# Notebook: a four-strand minibinder on a HAD family hydrolase

The surface covered here is a run of neighbouring loops, joined by the edge of a helix and one strand. It is rich in aromatic rings and prolines, with a few charged residues at its margins. The target is a HAD family hydrolase from Oxalobacteraceae, and the binder is a 92-residue minibinder.

Target sequence: MLLFLDIDGVLHPHVVYDQGLLLTHRPALEAVLRALPVVDIVISSTWRTTRTLAELRALFSEDIAPRIVSVTPQWTEVQGDDSWGTYVRQSEIEAWLRANGRPWEEWVALDDQPALFRPFCKNLVRTCAETGLDEATCVTLLERLKPQN

Starting binder sequence: SRFNEIFGNKWNVTLLAFDVEGDMVEFDLKFVAKNGGKLVARVTIEKKDGEYTPESELWRKNSKASEKFIEEVREAIEENKEELYDEIMARQ

The two are predicted to dock like this:
């Protein structure tokens, strides 16, 4: 089981006026991850374009940091009409799965931008962009990340 | 296209993607107006007890997409909800 993790609109509101609000929902996410120790994390956030994997790991508690195993590839399509029907975040995730020989592995994406995913993407757990991760979404995430028999 | 016909050939309408979950359909339509205005709407329609309940969300638009165009699209989705639902279900 893999978690593809966005940051903006997930670990904090998508728009942050005060840098002290950055990562305000990290403790809530980490509580879910501590309850499910078999889940590895891949960063899907645009933060990955300006930070190394080591820098991204440093944003998390010492016990969670080693579980952040990778980042998704950056995938850009042509701007304009050709980009209108490209589900960029989902495409980046699926490219990562193929490149790592894991195309059949169960995965969940935690993300505030459903337009970057196909209609009824079963793998998406949507957050509210204005608030980020909340208690109800943590319950949904915990349920979705549990092993299925 | 079939979607052009559903909307009375008022716009060039393209189905970008869809899926079905039980009695719910969700799909993305790109609308192109004659003046070059463009928008994408994600439409969800639930059929329950013979009633069709559409919801739509505007995902993208260009600078030529007027508020009148956006409102006409929202109204047209409501007006054509049954035929839209049935067309998506037929493609399942």
């Amino acid at each position: 089981m893999l978690l593809f993790l966005d940051i903006d609109g997930v670990l904090h509101p998508h728009v942050v006026y005060d840098q002290g609000l950055l990562l305000t929902h990290r403790p809530a996410l980490e509580a879910v991850l501590r309850a499910l120790p078999v889940v590895d994390i891949v960063i899907s956030s645009t933060w990955r374009t300006t930070r190394t994997l080591a820098e991204l790991r440093a944003l998390f508690s010492e016990d969670i940091a080693p579980r952040i195993v990778s980042v998704t590839p950056q995938w850009t399509e042509v701007q304009g009409d050709d980009s209108w029907g490209t589900y960029v975040r989902q495409s980046e995730i699926e490219a990562w799965l193929r490149a790592n020989g894991r195309p059949w592995e169960e995965w969940v994406a935690l993300d505030d931008q459903p337009a970057l995913f196909r209609p009824f993407c079963k793998n998406l757990v949507r957050t509210c962009a204005e608030t980020g991760l909340d208690e109800a979404t943590c319950v949904t995430l915990l349920e979705r990340l549990k092993p299925q028999n | 296209s079939r979607f052009n016909e559903i909307f009375g050939n008022k716009w060039n309408v393209t189905l970008l993607a869809f899926d079905v979950e039980g009695d719910m359909v969700e799909f993305d339509l790109k609308f192109v107006a004659k003046n070059g205005g463009k928008l994408v709407a994600r439409v969800t329609i639930e059929k329950k007890d013979g009633e069709y309940t559409p919801e739509s969300e505007l995902w993208r638009k260009n600078s030529k997409a007027s508020e009148k165009f956006i409102e006409e699209v929202r109204e047209a989705i409501e007006e054509n909800k049954e035929e839209l639902y049935d067309e998506i279900m037929a493609r399942q």

On the target, W84, G85 and Y87 form one loop patch, and F117, P119 and F120 form another. P114 and A115 sit on a helix between acidic D81 and basic R126. The binder lays four strands over this surface. In strand 1, L16 rests on G85, A17 meets Y87 and P119, and D19 and E21 lie against F120. In strand 2, M24 and E26 also reach F120, while D28 hydrogen-bonds to Y87. Strand 3 brings K38 to D81 and W84, V40 to W84, and R42 to the backbone of P114 and F117. In strand 4, E57 pairs with R126 and W59 covers P114 and A115.

Every structure and every verdict below is computed, the verdicts being derived from interface scores on predicted complexes; nothing is measured, and whether any of these designs binds is unknown.

## 1. E21M, S56I and E83D

The first candidate carries three substitutions: E to M at position 21, S to I at position 56 and E to D at position 83. E21, in strand 1, lies against the target's F120. S56 in strand 4 and E83 in the second helix have no steady target contact.

The predicted affinity of the E21M, S56I, E83D variant, set against the starting design, comes out ahead. All three substitutions enter the working design.

M21 stays on F120, while I56 and D83 still touch nothing on the target. Nearby, T44 gains contact with F120 and K30 pairs with D82. An uncharged, greasy side chain plausibly suits an aromatic ring better than a carboxylate does, but the three changes are not separated.

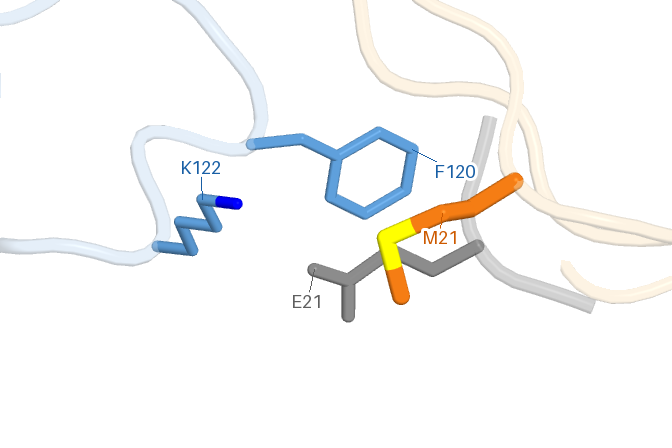
Close-up of E21M beside target residues F120 and K122, with the old side chain in gray, the new one in orange and the target in blue. In every panel, a dashed line is a polar contact in that particular model; the description keeps to bonds found in a majority of the models.

## 2. M21W, K38N and W59V

Here M becomes W at position 21, K becomes N at position 38 and W becomes V at position 59. In the working design M21 covers F120, K38 forms a salt bridge with D81, and W59 rests on A115.

After M21W, K38N and W59V, the predicted affinity for the target is lower. The working design stands.

W21 still meets F120 and V59 still meets A115. N38 hydrogen-bonds to D81 and touches W84, but carries no charge. Trading a salt bridge for a neutral hydrogen bond may be part of the cost; the candidate cannot say how much belongs to each change.

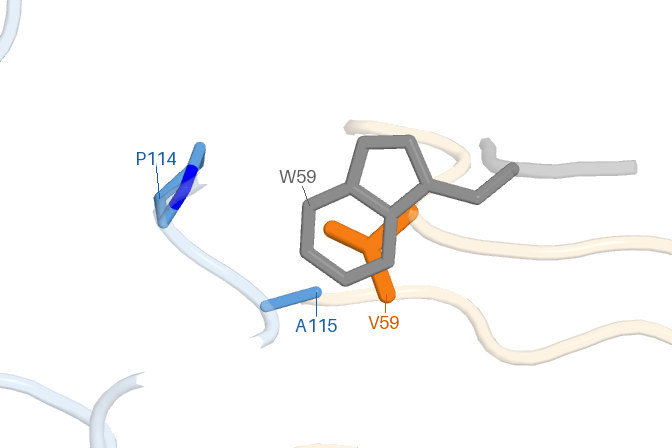
Close-up of W59V beside target residues P114 and A115.

## 3. D28E

A single substitution: D to E at position 28, in strand 2. D28 hydrogen-bonds to the target's Y87.

Once D28E is introduced, the binder becomes, by prediction, a far weaker binder. D28 is kept.

The model gives no placement of E28 that can be trusted, so its contacts cannot be described. The two residues share a charge and differ in length, which suggests that the longer side chain is poorly accommodated at this spot.

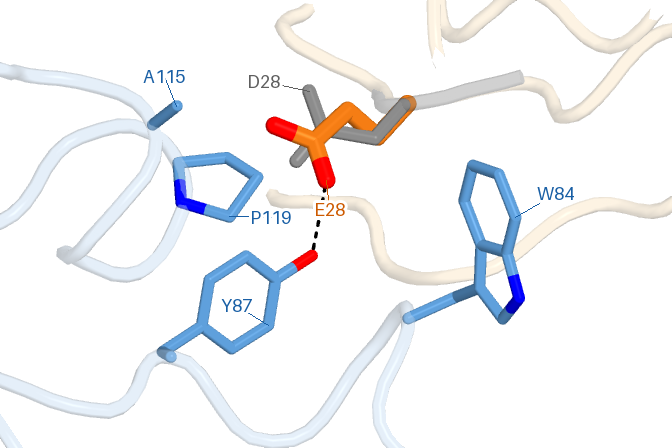
Close-up of D28E beside target residues W84, Y87, A115 and P119.

## 4. L16Q, F18L and E57L

This candidate changes L to Q at position 16, F to L at position 18 and E to L at position 57. L16 makes only faint contact with D82 and Y87, and F18 only grazes R118 and P119. E57 holds a salt bridge with R126.

Variant L16Q, F18L, E57L on the binder; predicted affinity decreased relative to the working design, which is retained.

Q16 and L18 remain marginal, near T86 and P119 respectively. L57 turns to P114, and the binder's E55 takes over the salt bridge with R126. Since that charge pair is replaced rather than lost, the contacts do not clearly explain the result.

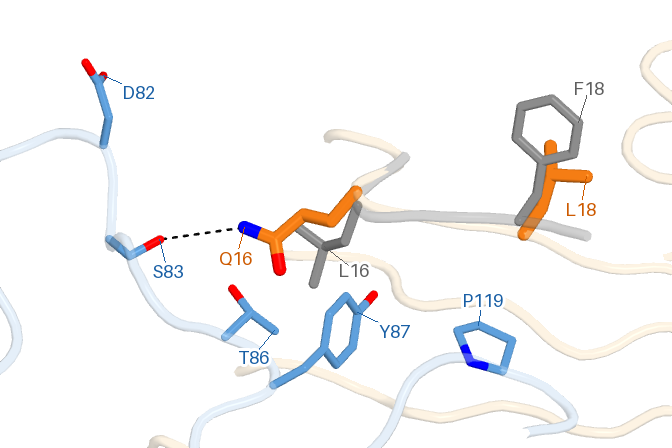
Close-up of L16Q and F18L beside target residues D82, S83, T86, Y87 and P119.

## 5. A17G, K38S and R42K

Three substitutions again: A to G at position 17, K to S at position 38 and R to K at position 42. A17 packs against Y87 and P119. K38 is paired with D81. R42 hydrogen-bonds to the backbone of P114 and F117 and lies along P119.

Introducing A17G, K38S and R42K into the binder decreases its predicted affinity for the target. None is carried forward.

G17 keeps a link to Y87 through its own backbone, but has no side chain to cover the ring. S38 has no steady contact. K42 reaches the backbone of F117 and the surface of P114, but not P119. Losing the charge opposite D81 is one likely contributor among several.

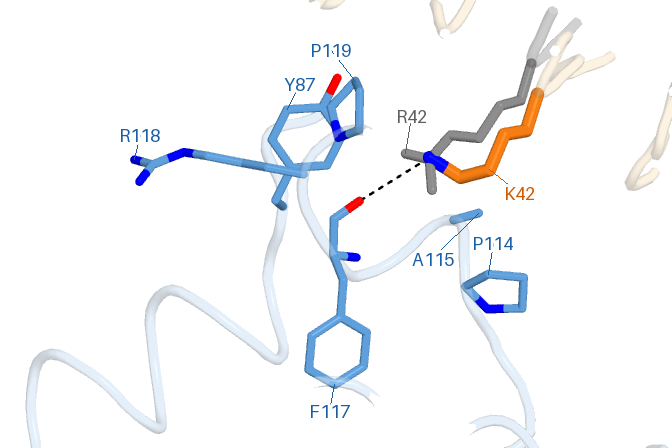
Close-up of R42K beside target residues Y87, P114, A115, F117, R118 and P119.

## 6. N4S

N becomes S at position 4, in the first helix, away from the interface. N4 has no steady contact with the target.

Change: N4S. Predicted effect on the binder's hold on the target: tighter. S4 joins the working design.

S4 touches nothing on the target either. The contacts offer no explanation; any benefit would have to be indirect.

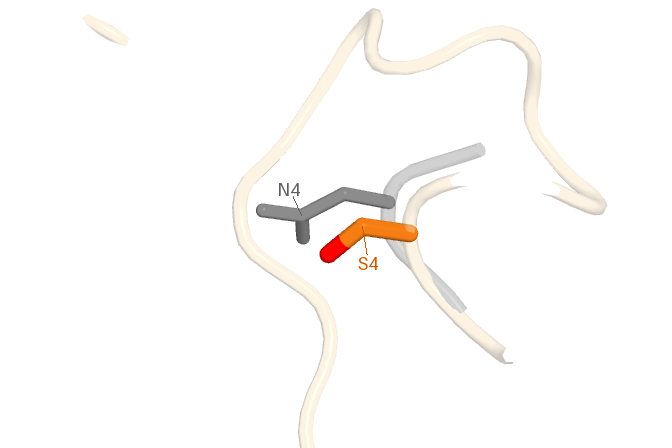
Close-up of N4S, where no target residue is close enough to be drawn.

## 7. K61L

K becomes L at position 61, in strand 4. K61 lies against the ring of the target's W84.

The predicted affinity of the K61L variant, set against the working design, comes out behind. K61 stays.

L61 still covers W84, while W59 loses its contact with P114. The ring contact survives the change, so the lost positive charge may matter, though the contacts do not settle it.

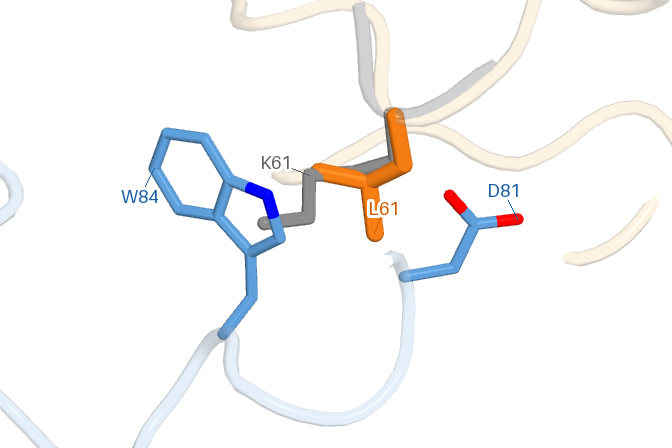
Close-up of K61L beside target residues D81 and W84.

## 8. D19W

D becomes W at position 19, in strand 1. D19 is a small acidic residue set against P119 and F120.

After D19W, the predicted affinity for the target is much lower. The working design keeps D19.

W19 stays on F120 but leaves P119, and W59 again loses P114. The likeliest reading is one of size: the large ring system crowds a place that a small side chain fits.

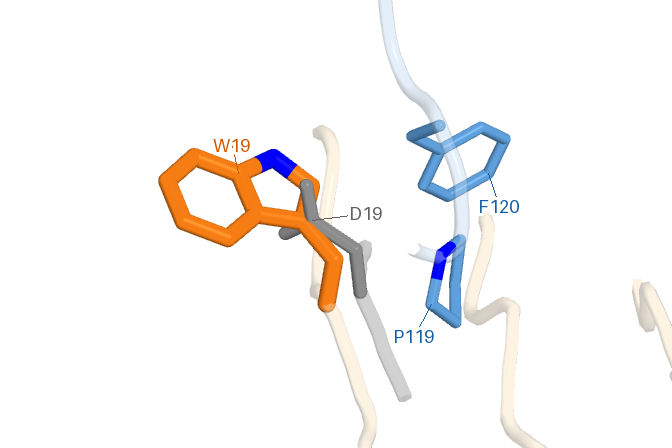
Close-up of D19W beside target residues P119 and F120.

## 9. D19S, K38E and L39N

Now D becomes S at position 19, K becomes E at position 38 and L becomes N at position 39. D19 touches P119 and F120, K38 pairs with D81, and L39 has no steady target contact.

Once D19S, K38E and L39N are introduced, the binder becomes a weaker binder by prediction. The working design is unchanged.

S19 holds both of its neighbours, and N39 remains without a contact. E38 has none either: it would put a negative charge near the negative D81, a plausible source of repulsion. The three effects remain entangled.

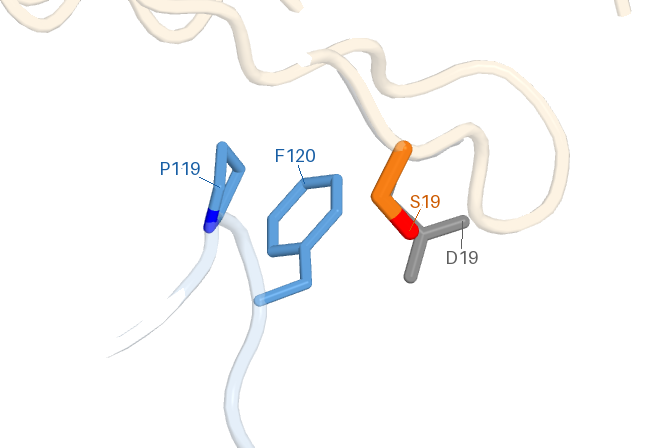
Close-up of D19S beside target residues P119 and F120.

## 10. D28E, L39I and R42K

D28E and R42K return, joined by L to I at position 39. D28 hydrogen-bonds to Y87, L39 has no steady contact, and R42 holds the backbone of P114 and F117 while lying on P119.

Variant D28E, L39I, R42K on the binder; predicted affinity greatly decreased relative to the working design, which remains in place.

No reliable pose emerges for any of the three new residues. D28E alone gave a similarly large predicted loss, so it may account for much of this one; the shares of the other two are unresolved.

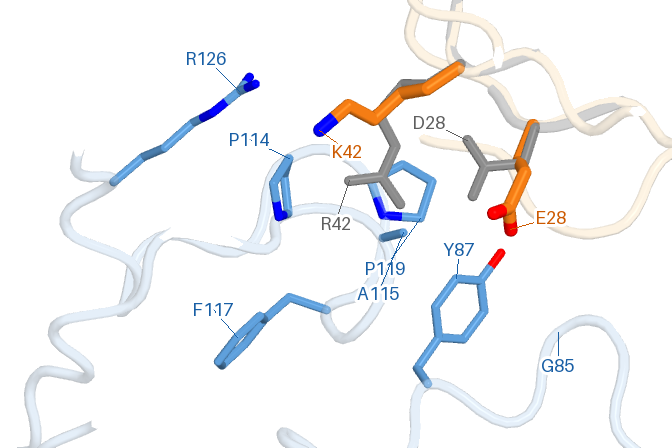
Close-up of R42K and D28E, laid onto the earlier design's pose, beside target residues G85, Y87, P114, A115, F117, P119 and R126.

## 11. L16T, K38R and E57M

L becomes T at position 16, K becomes R at position 38 and E becomes M at position 57. L16 now packs against W84, K38 pairs with D81, and E57 pairs with R126.

Introducing L16T, K38R and E57M into the binder greatly decreases its predicted affinity for the target. All three are dropped.

T16 only brushes Y87. R38 keeps the positive charge but sits on W84 instead of pairing with D81. M57 moves to P114, and W59 loses that same proline. With both salt bridges gone, weaker charge pairing is a reasonable inference, though not a proven cause.

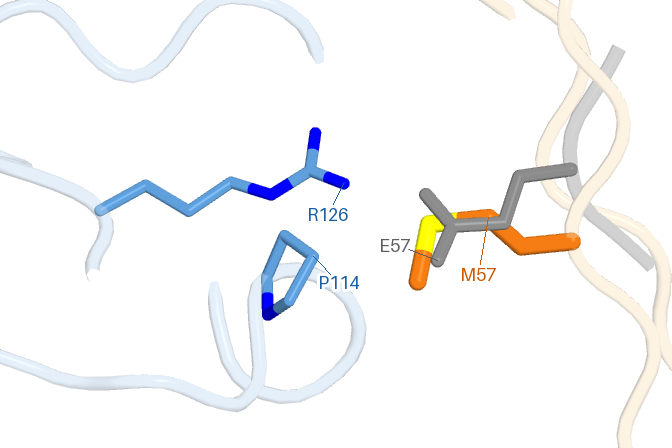
Close-up of E57M beside target residues P114 and R126.

## 12. L16A, L39G and E57D

L becomes A at position 16, L becomes G at position 39 and E becomes D at position 57. L16 covers W84, L39 has no steady contact, and E57 pairs with R126.

Change: L16A, L39G, E57D. Predicted effect on the binder's hold on the target: looser. The working design carries on.

A16 barely reaches Y87, and G39 only grazes W84. D57 keeps the negative charge but makes no steady contact, probably because it is shorter than glutamate. Which change costs most is unknown.

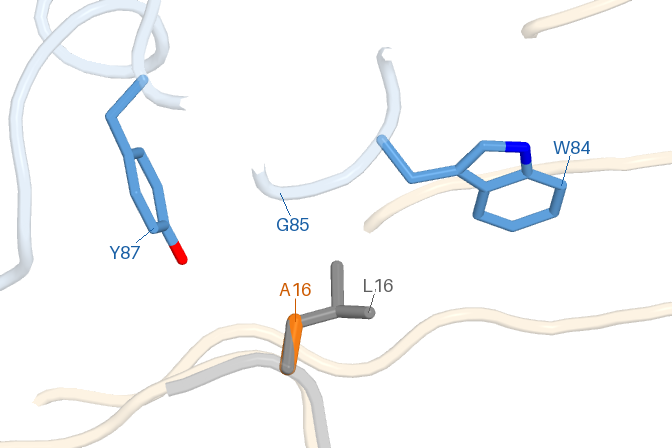
Close-up of L16A beside target residues W84, G85 and Y87.

## 13. R42K

R42K is now tried alone. R42, in strand 3, hydrogen-bonds to the backbone of P114 and F117 and packs on P119.

The predicted affinity of the R42K variant, set against the working design, comes out far behind. R42 is kept.

K42 holds the backbone of F117 and touches P114, but loses the hydrogen bond to P114's backbone and the contact with P119. Both residues are positively charged, so arginine's larger, multi-pronged hydrogen-bonding group is the likely difference.

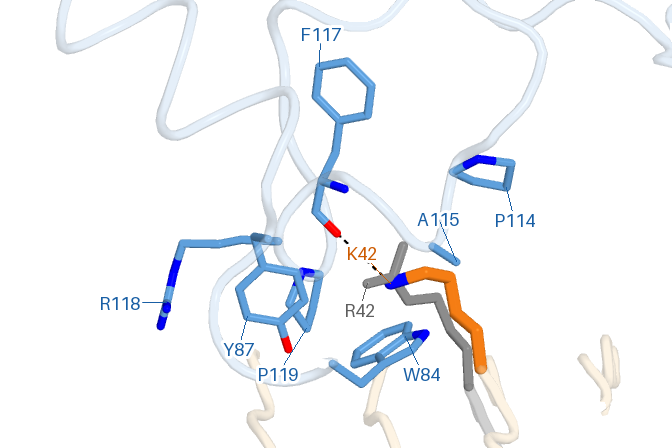
Close-up of R42K beside target residues W84, Y87, P114, A115, F117, R118 and P119.

## 14. D19L, D28Q and K30V

D becomes L at position 19, D becomes Q at position 28 and K becomes V at position 30. D19 meets P119 and F120, D28 hydrogen-bonds to Y87, and K30 lies at the edge of D81.

After D19L, D28Q and K30V, the predicted affinity for the target is much lower. The working design stays as it was.

None of the new side chains has a trustworthy pose. Removing two negative charges and one positive charge alters the polar character of this edge, but no single change can be blamed.

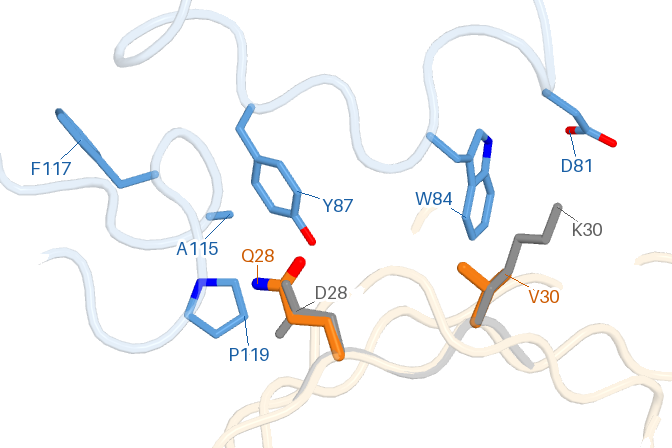
Close-up of D28Q and K30V, laid onto the earlier design's pose, beside target residues D81, W84, Y87, A115, F117 and P119.

## 15. W59L

W becomes L at position 59, in strand 4. W59 covers P114 and A115.

Once W59L is introduced, the binder becomes a tighter binder by prediction. L59 enters the working design.

L59 keeps both contacts. R60 now reaches W84 and A115, and D28 gains P119, while L16 and K61 let go of W84. A compact greasy side chain appears sufficient for this small patch, perhaps leaving more room for its neighbours.

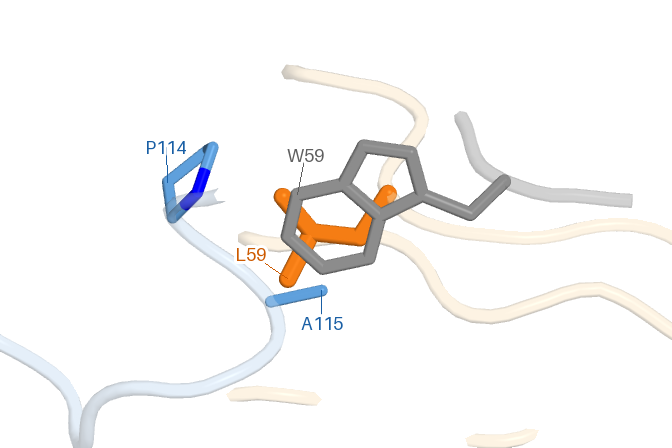
Close-up of W59L beside target residues P114 and A115.

## The final design and what this target wants

The last working design is the overall best, and its predicted affinity is far above that of the starting binder. It carries E21M, S56I, E83D, N4S and W59L.

Final binder sequence: SRFSEIFGNKWNVTLLAFDVMGDMVEFDLKFVAKNGGKLVARVTIEKKDGEYTPEIELLRKNSKASEKFIEEVREAIEENKEDLYDEIMARQ

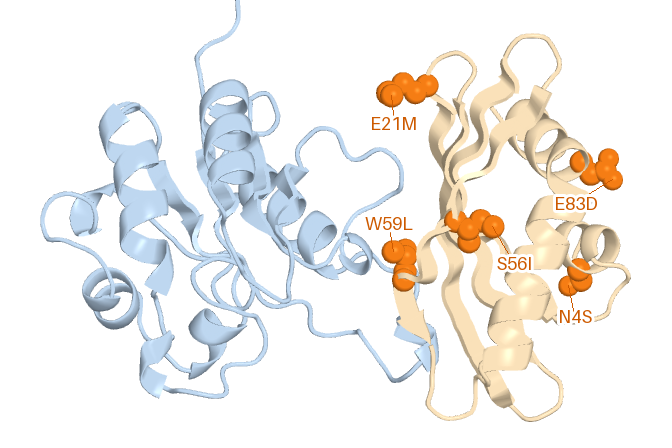
The whole final complex, with the target in pale blue, the binder in pale orange and the side chains that differ from the start as orange spheres.

The predictions most clearly favor keeping D28 and R42. Position 28 wants a short acidic side chain beside the target's Y87; even glutamate is predicted to cost a great deal. Position 42 wants arginine, to hold the backbone of P114 and F117; lysine's matching charge is not enough.

Position 19, facing P119 and F120, favors aspartate, and tryptophan is to be avoided. Serine and leucine also appear in losing candidates, but only alongside other changes. Position 59 favors leucine over tryptophan against P114 and A115; valine was tried only in a group. Position 61 favors lysine over leucine near W84.

Other lessons are less certain. K38 opposite D81 and E57 opposite R126 look worth keeping, since every candidate that replaces either one is predicted to be weaker, yet each also changes something else. The same doubt applies to L16 near W84 and G85. Methionine at position 21 suits F120 in the final model, but its own share of the first gain is unknown. N4S is a reminder that a predicted gain can arise away from the interface, without a contact to explain it.

Overall, the predictions favor compact greasy contacts on the prolines and rings, with well-fitted charged side chains around them. They disfavor extra bulk at position 19 and the assumption that residues of like charge are interchangeable.